Mutations in an antibody Fv directed at a hydrogenase formation chaperone

The target was a HypC/HybG/HupF family hydrogenase formation chaperone from Planctomycetota: MCLAIPGRVVRWIERESPFCEAEIQFFEVYRKCNMSCVPEAEEGDYVIVHAGVAISKVDTAIAEQLLIEISSSDVWDELHGSEA

The starting Fv, numbered sequentially along each chain, was: VH: QVQLVQSGAEVKKPGSSVKVSCKASGGTFRNFTISWVRQAPGQGLEWMGGIMPILDRTNYAQKFQGRVTITADESTSTAYMELSSLRSEDTAVYYCARGTLILIRAFDIWGQGTMVTVSS VL: DIQMTQSPSTLSASVGDRVTITCRASRDIYQDLAWYQQKPGKAPKLLIYLASRLQSGVPSRFSGSGSGTEFTLTISSLQPDDFATYYCQQTIGSSPSTFGGGTKVEIK

A model of the two together, with the target as the first chain:
Amino acid sequence: MCLAIPGRVVRWIERESPFCEAEIQFFEVYRKCNMSCVPEAEEGDYVIVHAGVAISKVDTAIAEQLLIEISSSDVWDELHGSEA
Amino acid sequence: QVQLVQSGAEVKKPGSSVKVSCKASGGTFRNFTISWVRQAPGQGLEWMGGIMPILDRTNYAQKFQGRVTITADESTSTAYMELSSLRSEDTAVYYCARGTLILIRAFDIWGQGTMVTVSS
Amino acid sequence: DIQMTQSPSTLSASVGDRVTITCRASRDIYQDLAWYQQKPGKAPKLLIYLASRLQSGVPSRFSGSGSGTEFTLTISSLQPDDFATYYCQQTIGSSPSTFGGGTKVEIK
């Protein structure tokens, strides 16, 4: 399944090109993602991530709605496996 | 506007169980995260566990694992916390609280609290 | 579990004083920290979330700062309504939530 998943920017690691990278929260899972498409994002912002790349910022209301939709589908199970 | 109303005070004997209810009014209950936080007399706040009703997913503090069961009934917009094998140390006010956002578990709305007294 | 160490445990102050309360986390929690006010016999009231964001309806004399492991709550000019107990809470998504031990702000 190829998905664009909303996540919250929790910490910038590198803002300078070409190594643009930040930690992103996806429910209880945290991942490093490429941020070159969203250099304007700030910590606390929501972004849409596809294949490890943050492709756009989204506002909080849209992100919350997307998280609800993902929560009620098979995608949530794939995202949150057996890890607690 | 969202409100959380809890069941009334309870007096229990050691070894028994208590089940506290938390009824939500307003908002869309299935989208809430509901947590349970207790406070022994003169003591601080202690998180016990929580539920995301939309996922039917619970998470418990390790201290209470095996003794606490948190459930939700979407048809009545009510969450429940059941604590078993009660001891005198479980005497406390038990609060339910709603999480602010799905990814952020700050509690913006609290129930009024339910006093549970455990005495022989 | 993430331990939250709150200091001081008790603080005496007068109306008009600047009050600072600190909270330390046992590991990096980014900005995922909330502050609550509680008065005797009442449920806690959310003041601040994500370390620095003011909850709706909370007076602007309350402010929060910090990230990582060190956080502060500041009351710029203490008012009579502010004598209460204050709690921090780590809200990180990957861990069970935990509270600090509390800070009681008393009339000097």
């Amino acid at each position: 399944m190829c998905l664009a998943i909303p996540g919250r920017v929790v910490r910038w690691i590198e803002r300078e090109s070409p190594f643009c990278e930040a930690e992103i929260q996806f429910f209880e899972v945290y991942r490093k993602c490429n941020m070159s498409c969203v250099p304007e994002a700030e910590e606390g912002d929501y972004v849409i991530v596809h294949a490890g790349v943050a492709i756009s910022k989204v506002d909080t209301a849209i992100a919350e709605q997307l998280l609800i939709e993902i929560s009620s589908s098979d995608v949530w199970d794939e995202l949150h496996g057996s890890e607690a | 506007q969202v409100q959380l109303v809890q069941s009334g005070a309870e007096v229990k004997k050691p070894g028994s169980s208590v089940k506290v209810s938390c009824k939500a009014s307003g908002g869309t209950f299935r989208n809430f995260t509901i947590s349970w936080v207790r406070q022994a007399p003169g003591q601080g706040l202690e998180w016990m566990g929580g539920i995301m009703p939309i996922l039917d997913r619970t998470n418990y503090a390790q201290k209470f694992q095996g003794r606490v069961t948190i459930t939700a009934d979407e048809s009545t917009s009510t969450a429940y916390m059941e604590l078993s094998s009660l001891r005198s140390e479980d005497t406390a006010v038990y609060y339910c609280a709603r999480g602010t956002l799905i990814l952020i578990r700050a509690f913006d709305i609290w129930g009024q609290g339910t006093m549970v007294t455990v005495s022989s | 579990d993430i331990q939250m160490t709150q200091s001081p445990s008790t603080l005496s102050a007068s109306v008009g004083d600047r009050v600072t309360i600190t909270c330390r986390a046992s590991r990096d929690i980014y900005q995922d920290l909330a502050w609550y006010q509680q008065k005797p016999g009442k449920a806690p009231k959310l003041l601040i979330y994500l370390a620095s964001r003011l909850q709706s309806g909370v007076p602007s004399r309350f402010s929060g700062s910090g990230s990582g492991t060190e956080f502060t709550l500041t009351i710029s000019s203490l008012q009579p309504d502010d004598f209460a107990t204050y709690y921090c809470q780590q809200t990180i998504g990957s861990s069970p939530s935990t509270f600090g031990g509390g800070t009681k702000v008393e009339i000097k």

Nothing was measured experimentally; all structures and binding effects were computational predictions.

According to the prediction, the first round's variant, heavy-chain I102→A / light-chain S94→N, bound better than the starting design. I102 had packed against target F27, E64, L67 and I68. Of these, alanine kept only E64, including the backbone hydrogen bond, but added packing and a backbone hydrogen bond with target Y46. Neighbouring heavy-chain L101 also gained a backbone hydrogen bond to target E64, while N94 lay against target Y30 as serine had. The smaller side chain may have let the CDR-H3 backbone settle closer, although neither mutation was tested alone. This variant became the baseline.

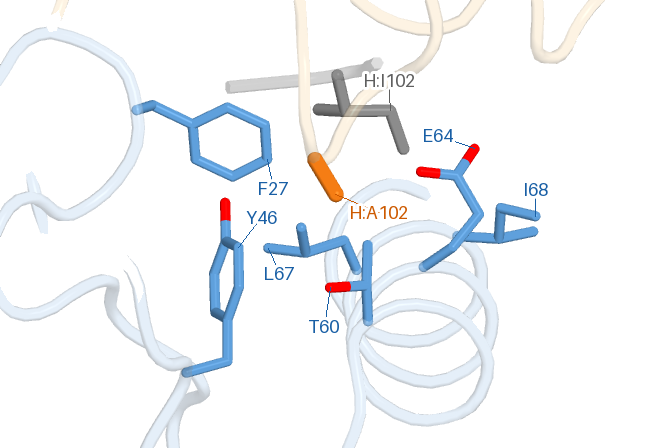
Heavy-chain I102→A near target F27, Y46, E64, L67 and I68, with the old side chain gray, the new one orange and target residues blue. Only one of the repeated predictions is pictured each time, with dashes for its possible hydrogen bonds; only those that persist from model to model count as bonds in the text.

In round two, heavy-chain L101→K looked like a worse binder than the baseline in the model. The CDR-H3 leucine had covered target E64, L67 and I68. Lysine touched only E64 and lost the backbone hydrogen bond to it. Heavy-chain L103 picked up packing elsewhere, but this apparently could not replace a nonpolar side chain on the target helix.

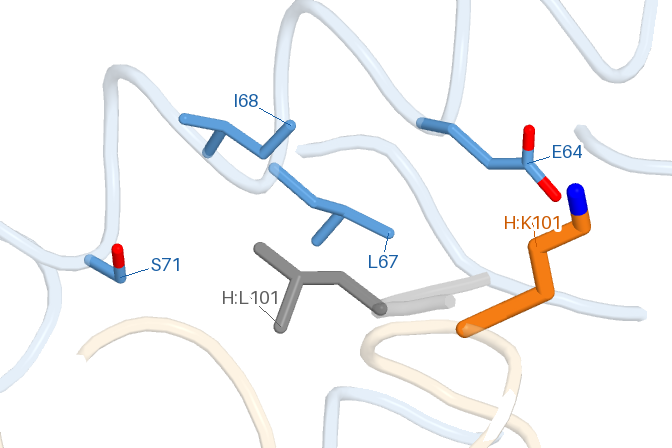
Heavy-chain L101→K beside target E64, L67, I68 and S71.

Round three introduced light-chain D32→V / I92→R, which sharply lowered predicted affinity. D32 had formed a salt bridge with target R8, whereas I92 only grazed target Y30. The variant could not be placed reliably, so its contacts were unknown. Removal of the acidic partner for R8 was a plausible cause, but the added arginine may also have contributed.

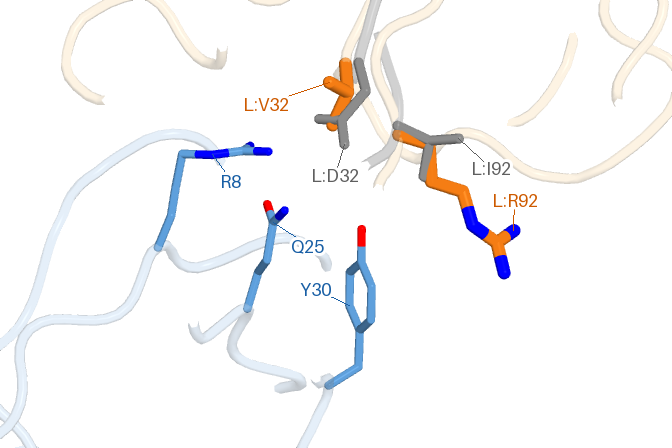
Light-chain D32→V / I92→R laid onto the earlier design's pose, with target R8, Q25 and Y30.

Round four brought heavy-chain I54→V / L55→I: a worse binder, as computed. In CDR-H2, position 54 kept target S71 but lost I68, and position 55 kept target W76 but lost F27 and S71. Valine is shorter than isoleucine, and isoleucine branches nearer the backbone than leucine, so the pair probably reached less of the target's nonpolar surface.

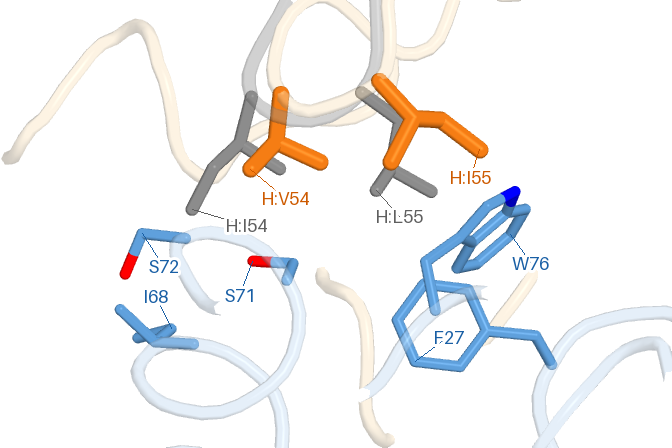
Heavy-chain I54→V / L55→I among target F27, I68, S71, S72 and W76.

Against the target, heavy-chain R57→A made for a far worse predicted binder in round five. This CDR-H2 arginine had formed a salt bridge with target E28, and without it no dependable binding arrangement emerged. Because the mutation stood alone, it showed that R57 mattered in the model, most likely through that charge pair.

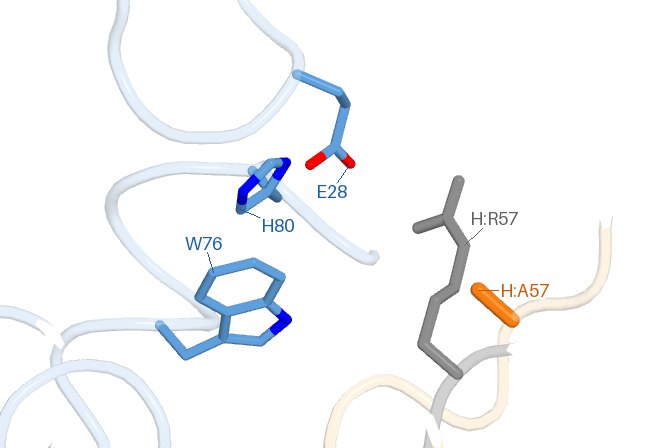
Heavy-chain R57→A with target E28, W76 and H80.

In round six, heavy-chain A106→I was predicted to bind better than the baseline. Neither residue held a steady contact with the target. Elsewhere, heavy-chain L101 gained packing on target F27, and light-chain Y30 lost packing on target E23. The larger side chain may have braced CDR-H3, but direct contacts did not explain the gain. The mutation was carried into the baseline.

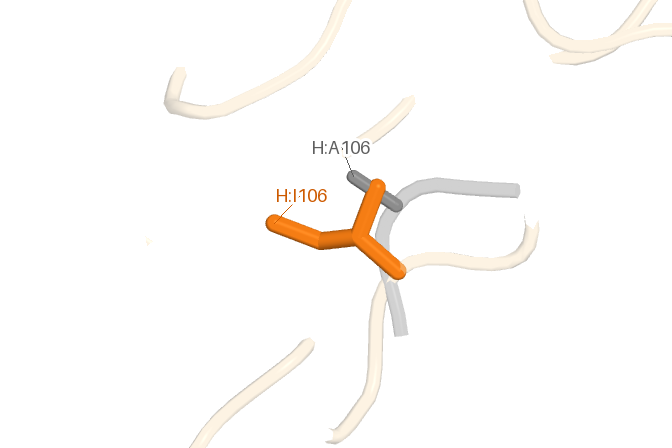
Heavy-chain A106→I, with no target residue near enough to be drawn.

The heavy-chain L55→R variant of round seven looked neither better nor worse in predicted binding. Leucine had rested on target F27, S71 and W76. Arginine stayed on W76, hydrogen-bonded to the S71 backbone and formed a salt bridge with target D77, while heavy-chain M52 took up packing on F27 and W76. The polar gains seemed to balance the packing given up, and the baseline was retained.

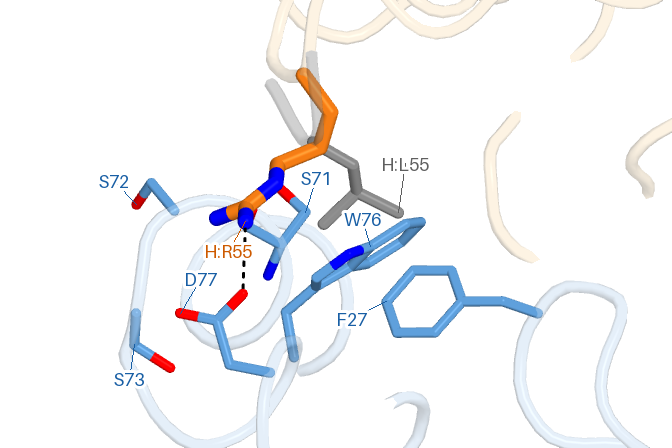
Heavy-chain L55→R near target F27, S71, S73, W76 and D77.

The effect of light-chain L50→R / I92→V, in round eight, was to lower computed affinity. L50 had packed against target R8, and arginine did so too, but placed one positive charge beside another. Nearby light-chain R53 lost its salt bridge with target D45 and its hydrogen bond to the target G44 backbone. Position 92 still only brushed target Y30, making repulsion the likelier explanation, though it was not isolated.

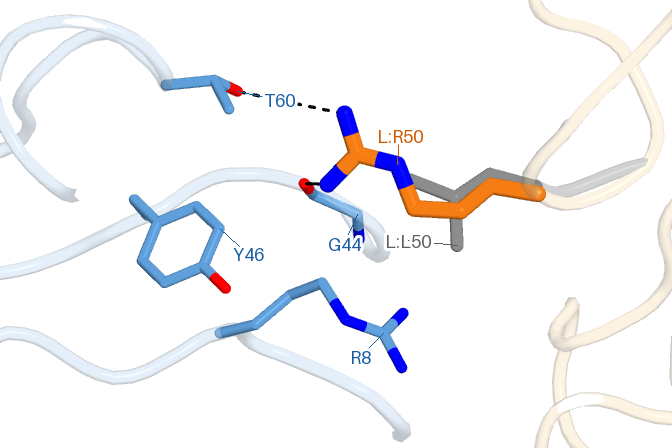
Light-chain L50→R beside target R8, G44, Y46 and T60.

Round nine tested heavy-chain L55→F / light-chain G93→Y: no appreciable change in modelled binding. Phenylalanine met target F27, S71 and W76, just as leucine had. In CDR-L3, tyrosine exchanged glycine's backbone hydrogen bond with target Y30 for packing on target F27 and E28. The trade appeared roughly even, and neither mutation was kept.

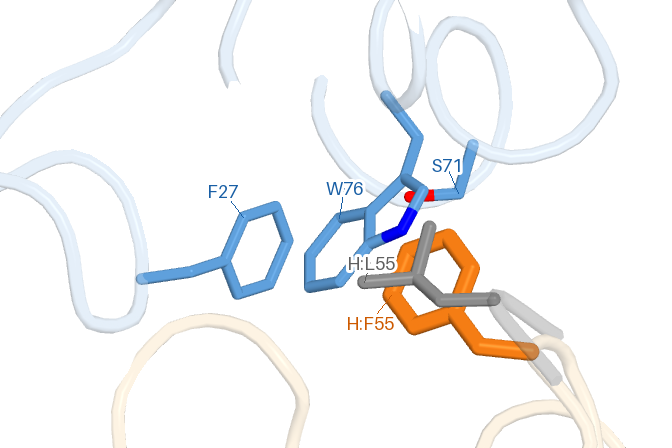
Heavy-chain L55→F with target F27, S71 and W76.

In round ten, light-chain Q31→K made for an essentially unchanged binder in the prediction. Glutamine had packed against target E43, which lysine scarcely reached. Despite the opposite charges, no salt bridge appeared, perhaps because the flexible lysine was equally well accommodated by solvent. The baseline stood.

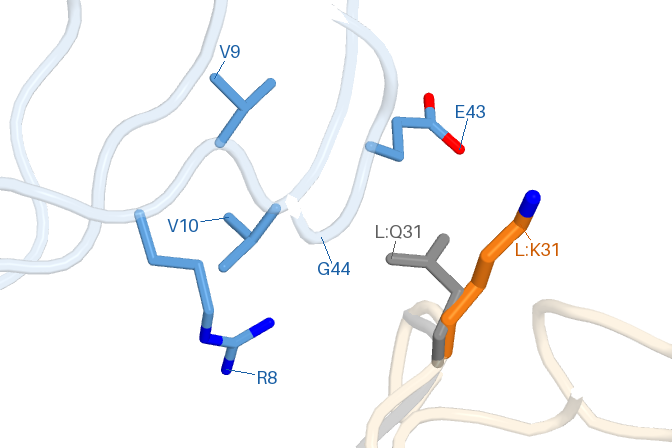
Light-chain Q31→K near target R8, V10, E43 and G44.

According to the prediction for round eleven, light-chain Q31→N / G93→W bound about as well as the baseline. Asparagine left target E43 and hydrogen-bonded to target R8. Tryptophan, like tyrosine before it, replaced the backbone hydrogen bond to target Y30 with packing on target F27 and E28. Light-chain D28 gained a salt bridge with target R11, but heavy-chain L55 and L101 came away from F27. These shifts seemed to cancel, and the pair was not adopted.

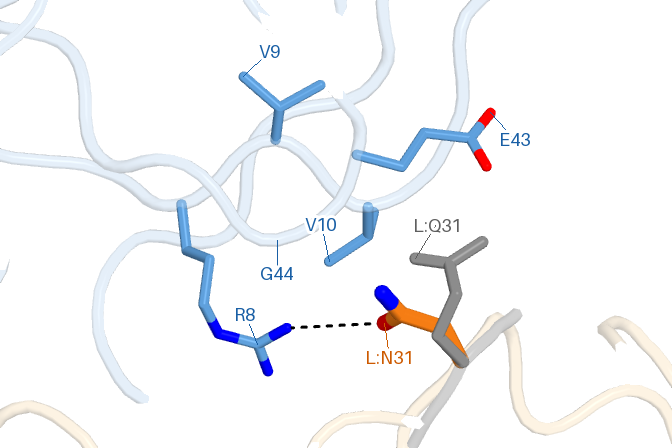
Light-chain Q31→N near target R8, V10, E43 and G44.

The heavy-chain L55→Y / light-chain D32→S variant of round twelve looked like a worse binder in the model. Tyrosine retained target F27 and W76 but not S71, and serine reduced the salt bridge with target R8 to a glancing contact. Since an aromatic ring at position 55 had been tolerated in round nine, suspicion fell mainly on the lost charge.

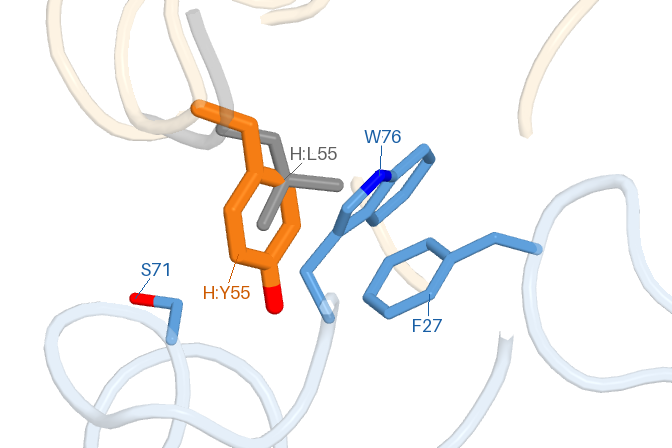
Heavy-chain L55→Y with target F27, S71 and W76.

In round thirteen, heavy-chain T100→D greatly lowered predicted affinity. Threonine had been only marginally in contact with target E64, whereas aspartate pressed against it, and heavy-chain L101 lost its packing there. Repulsion between the carboxylates was the probable cause, at the very residue to which the CDR-H3 backbone was hydrogen-bonded.

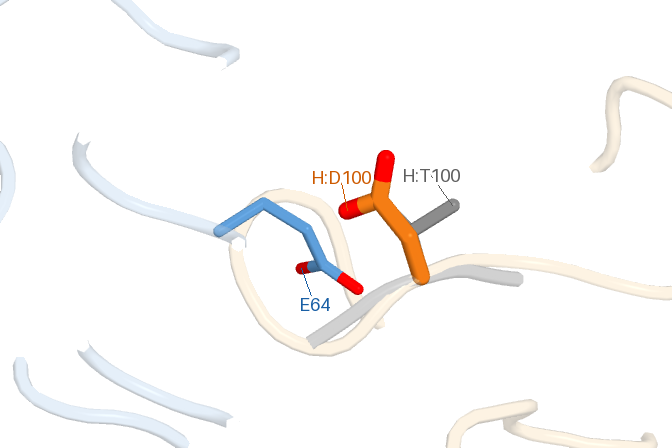
Heavy-chain T100→D beside target E64.

Round fourteen combined heavy-chain I54→V / L101→I: a worse binder by computation. Valine preserved the contact with target S71. I101 kept target F27, L67 and the backbone hydrogen bond to E64, but no longer packed on E64 or I68. Leucine's shape may have suited the helix better, although I54→V had also been part of the unfavourable pair in round four and could have shared responsibility.

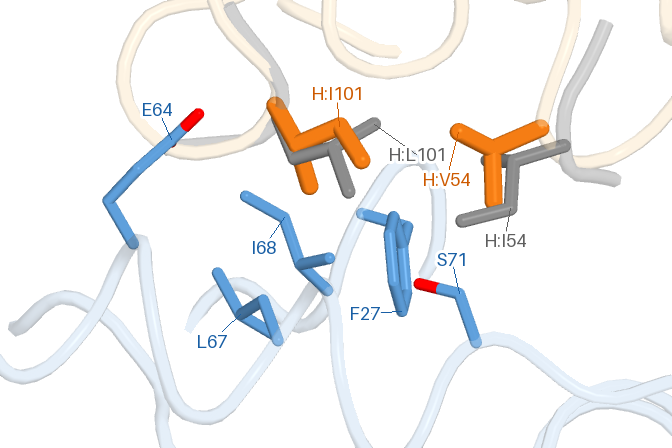
Heavy-chain I54→V / L101→I among target F27, E64, L67, I68 and S71.

Against the target, heavy-chain N31→K / N59→S made for a weaker predicted binder in round fifteen. Position 31 still lay on target I68, and position 59 remained at the fringe of target E28. Heavy-chain L101 lost packing on target E64, but that had also happened without penalty in rounds seven and nine. The contacts left this result unexplained.

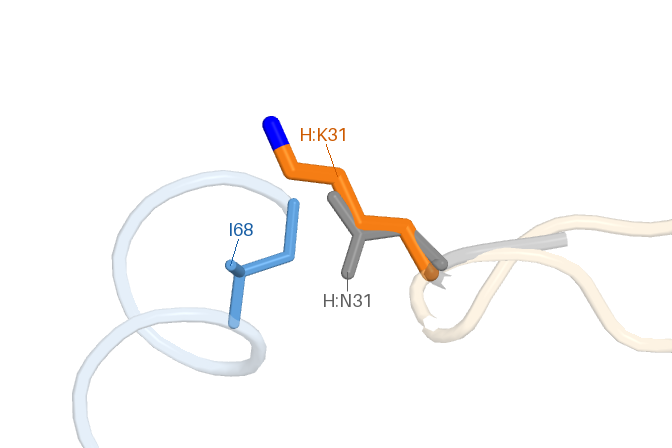
Heavy-chain N31→K beside target I68.

In round sixteen, heavy-chain I104→T / light-chain D32→S was predicted to bind far worse than the baseline. I104 had leaned on target F27, whereas the smaller, polar threonine found no stable partner. Serine again gave up the salt bridge with target R8. The drop exceeded that of round twelve, which shared D32→S, suggesting that nonpolar packing at position 104 also mattered.

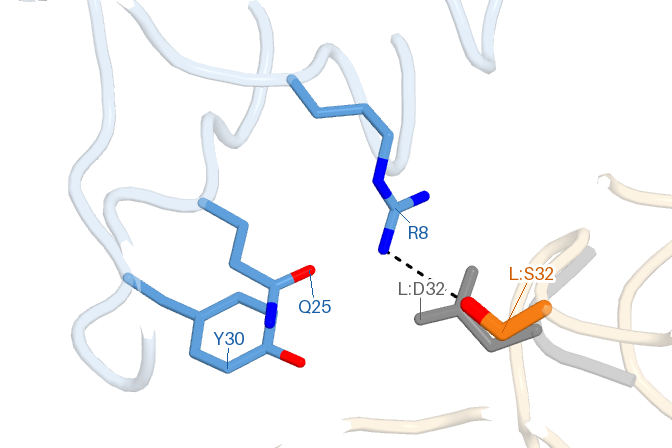
Light-chain D32→S with target R8, Q25 and Y30.

The heavy-chain T100→A / light-chain Q31→G variant of round seventeen looked like a poorer binder in the computation. Both shortened residues lost touch with the target, ending the faint contact of T100 with target E64 and the packing of Q31 on target E43. Position 31 had tolerated lysine and asparagine, so glycine may have loosened CDR-L1, or threonine may have been supporting CDR-H3. The two effects could not be separated.

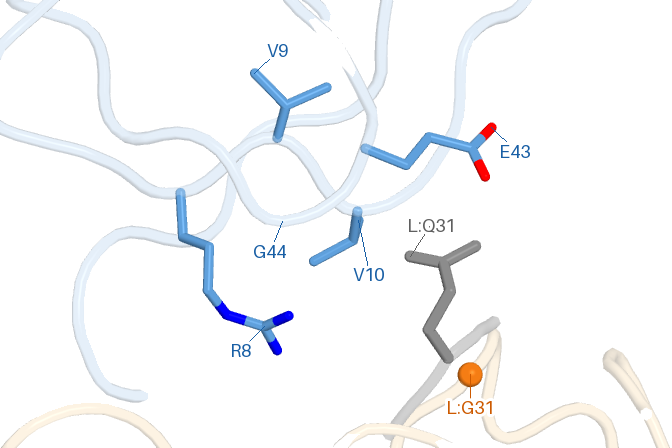
Light-chain Q31→G near target R8, V10, E43 and G44.

In round eighteen, heavy-chain L55→R / I104→L raised predicted affinity. Arginine gave up leucine's contact with target F27 but kept W76, formed a salt bridge with D77 and hydrogen-bonded to the backbones of S71 and S73. L104 retained F27 and extended to target E28, while heavy-chain M52 and I54 gained packing on target W76 and S72, respectively. L55→R alone had been neutral on this same baseline, so I104→L appeared to make the difference, either by itself or in concert with the arginine. Both were kept.

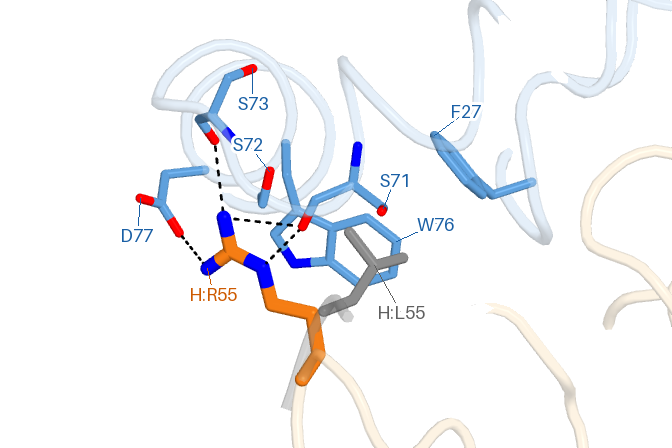
Heavy-chain L55→R near target F27, S71, S72, S73, W76 and D77.

The best design overall carried heavy-chain L55→R / I102→A / I104→L / A106→I and light-chain S94→N. It had a confidently modelled interface and was predicted to bind far better than the starting Fv. Its sequence was: VH: QVQLVQSGAEVKKPGSSVKVSCKASGGTFRNFTISWVRQAPGQGLEWMGGIMPIRDRTNYAQKFQGRVTITADESTSTAYMELSSLRSEDTAVYYCARGTLALLRIFDIWGQGTMVTVSS VL: DIQMTQSPSTLSASVGDRVTITCRASRDIYQDLAWYQQKPGKAPKLLIYLASRLQSGVPSRFSGSGSGTEFTLTISSLQPDDFATYYCQQTIGNSPSTFGGGTKVEIK

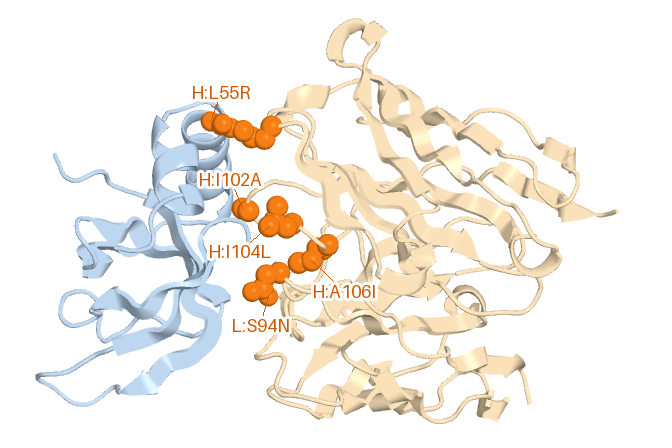
The whole final complex, with the target pale blue, the binder pale orange and side chains that differ from the start as orange spheres.

Taken together, the predictions favoured a nonpolar CDR-H3 flanked by complementary charges. On the heavy chain, leucine at 101 covered target F27, L67 and I68, a small alanine at 102 accompanied backbone hydrogen bonds to target Y46 and E64, and leucine at 104 spanned target F27 and E28. Isoleucine at 106 seemed to help indirectly. The best-supported charge pair was heavy-chain R57 with target E28. Light-chain D32 with target R8 also appeared important, since every variant lacking it fared worse, though each carried another mutation. Light-chain R53 and heavy-chain R55 added pairs with target D45 and D77, respectively. There was latitude at heavy-chain 55, for leucine, phenylalanine or arginine against target W76, as well as for polar residues at light-chain 31 and aromatic ones at light-chain 93.

The predictions disfavoured removing the partners of target E28 or R8, placing an acid at heavy-chain 100 beside target E64, and putting lysine at heavy-chain 101. Paired mutations argued, less conclusively, against a positive charge at light-chain 50 beside target R8, valine at heavy-chain 54, isoleucine at heavy-chain 101, a small polar residue at heavy-chain 104, and trimming heavy-chain 100 and light-chain 31 together.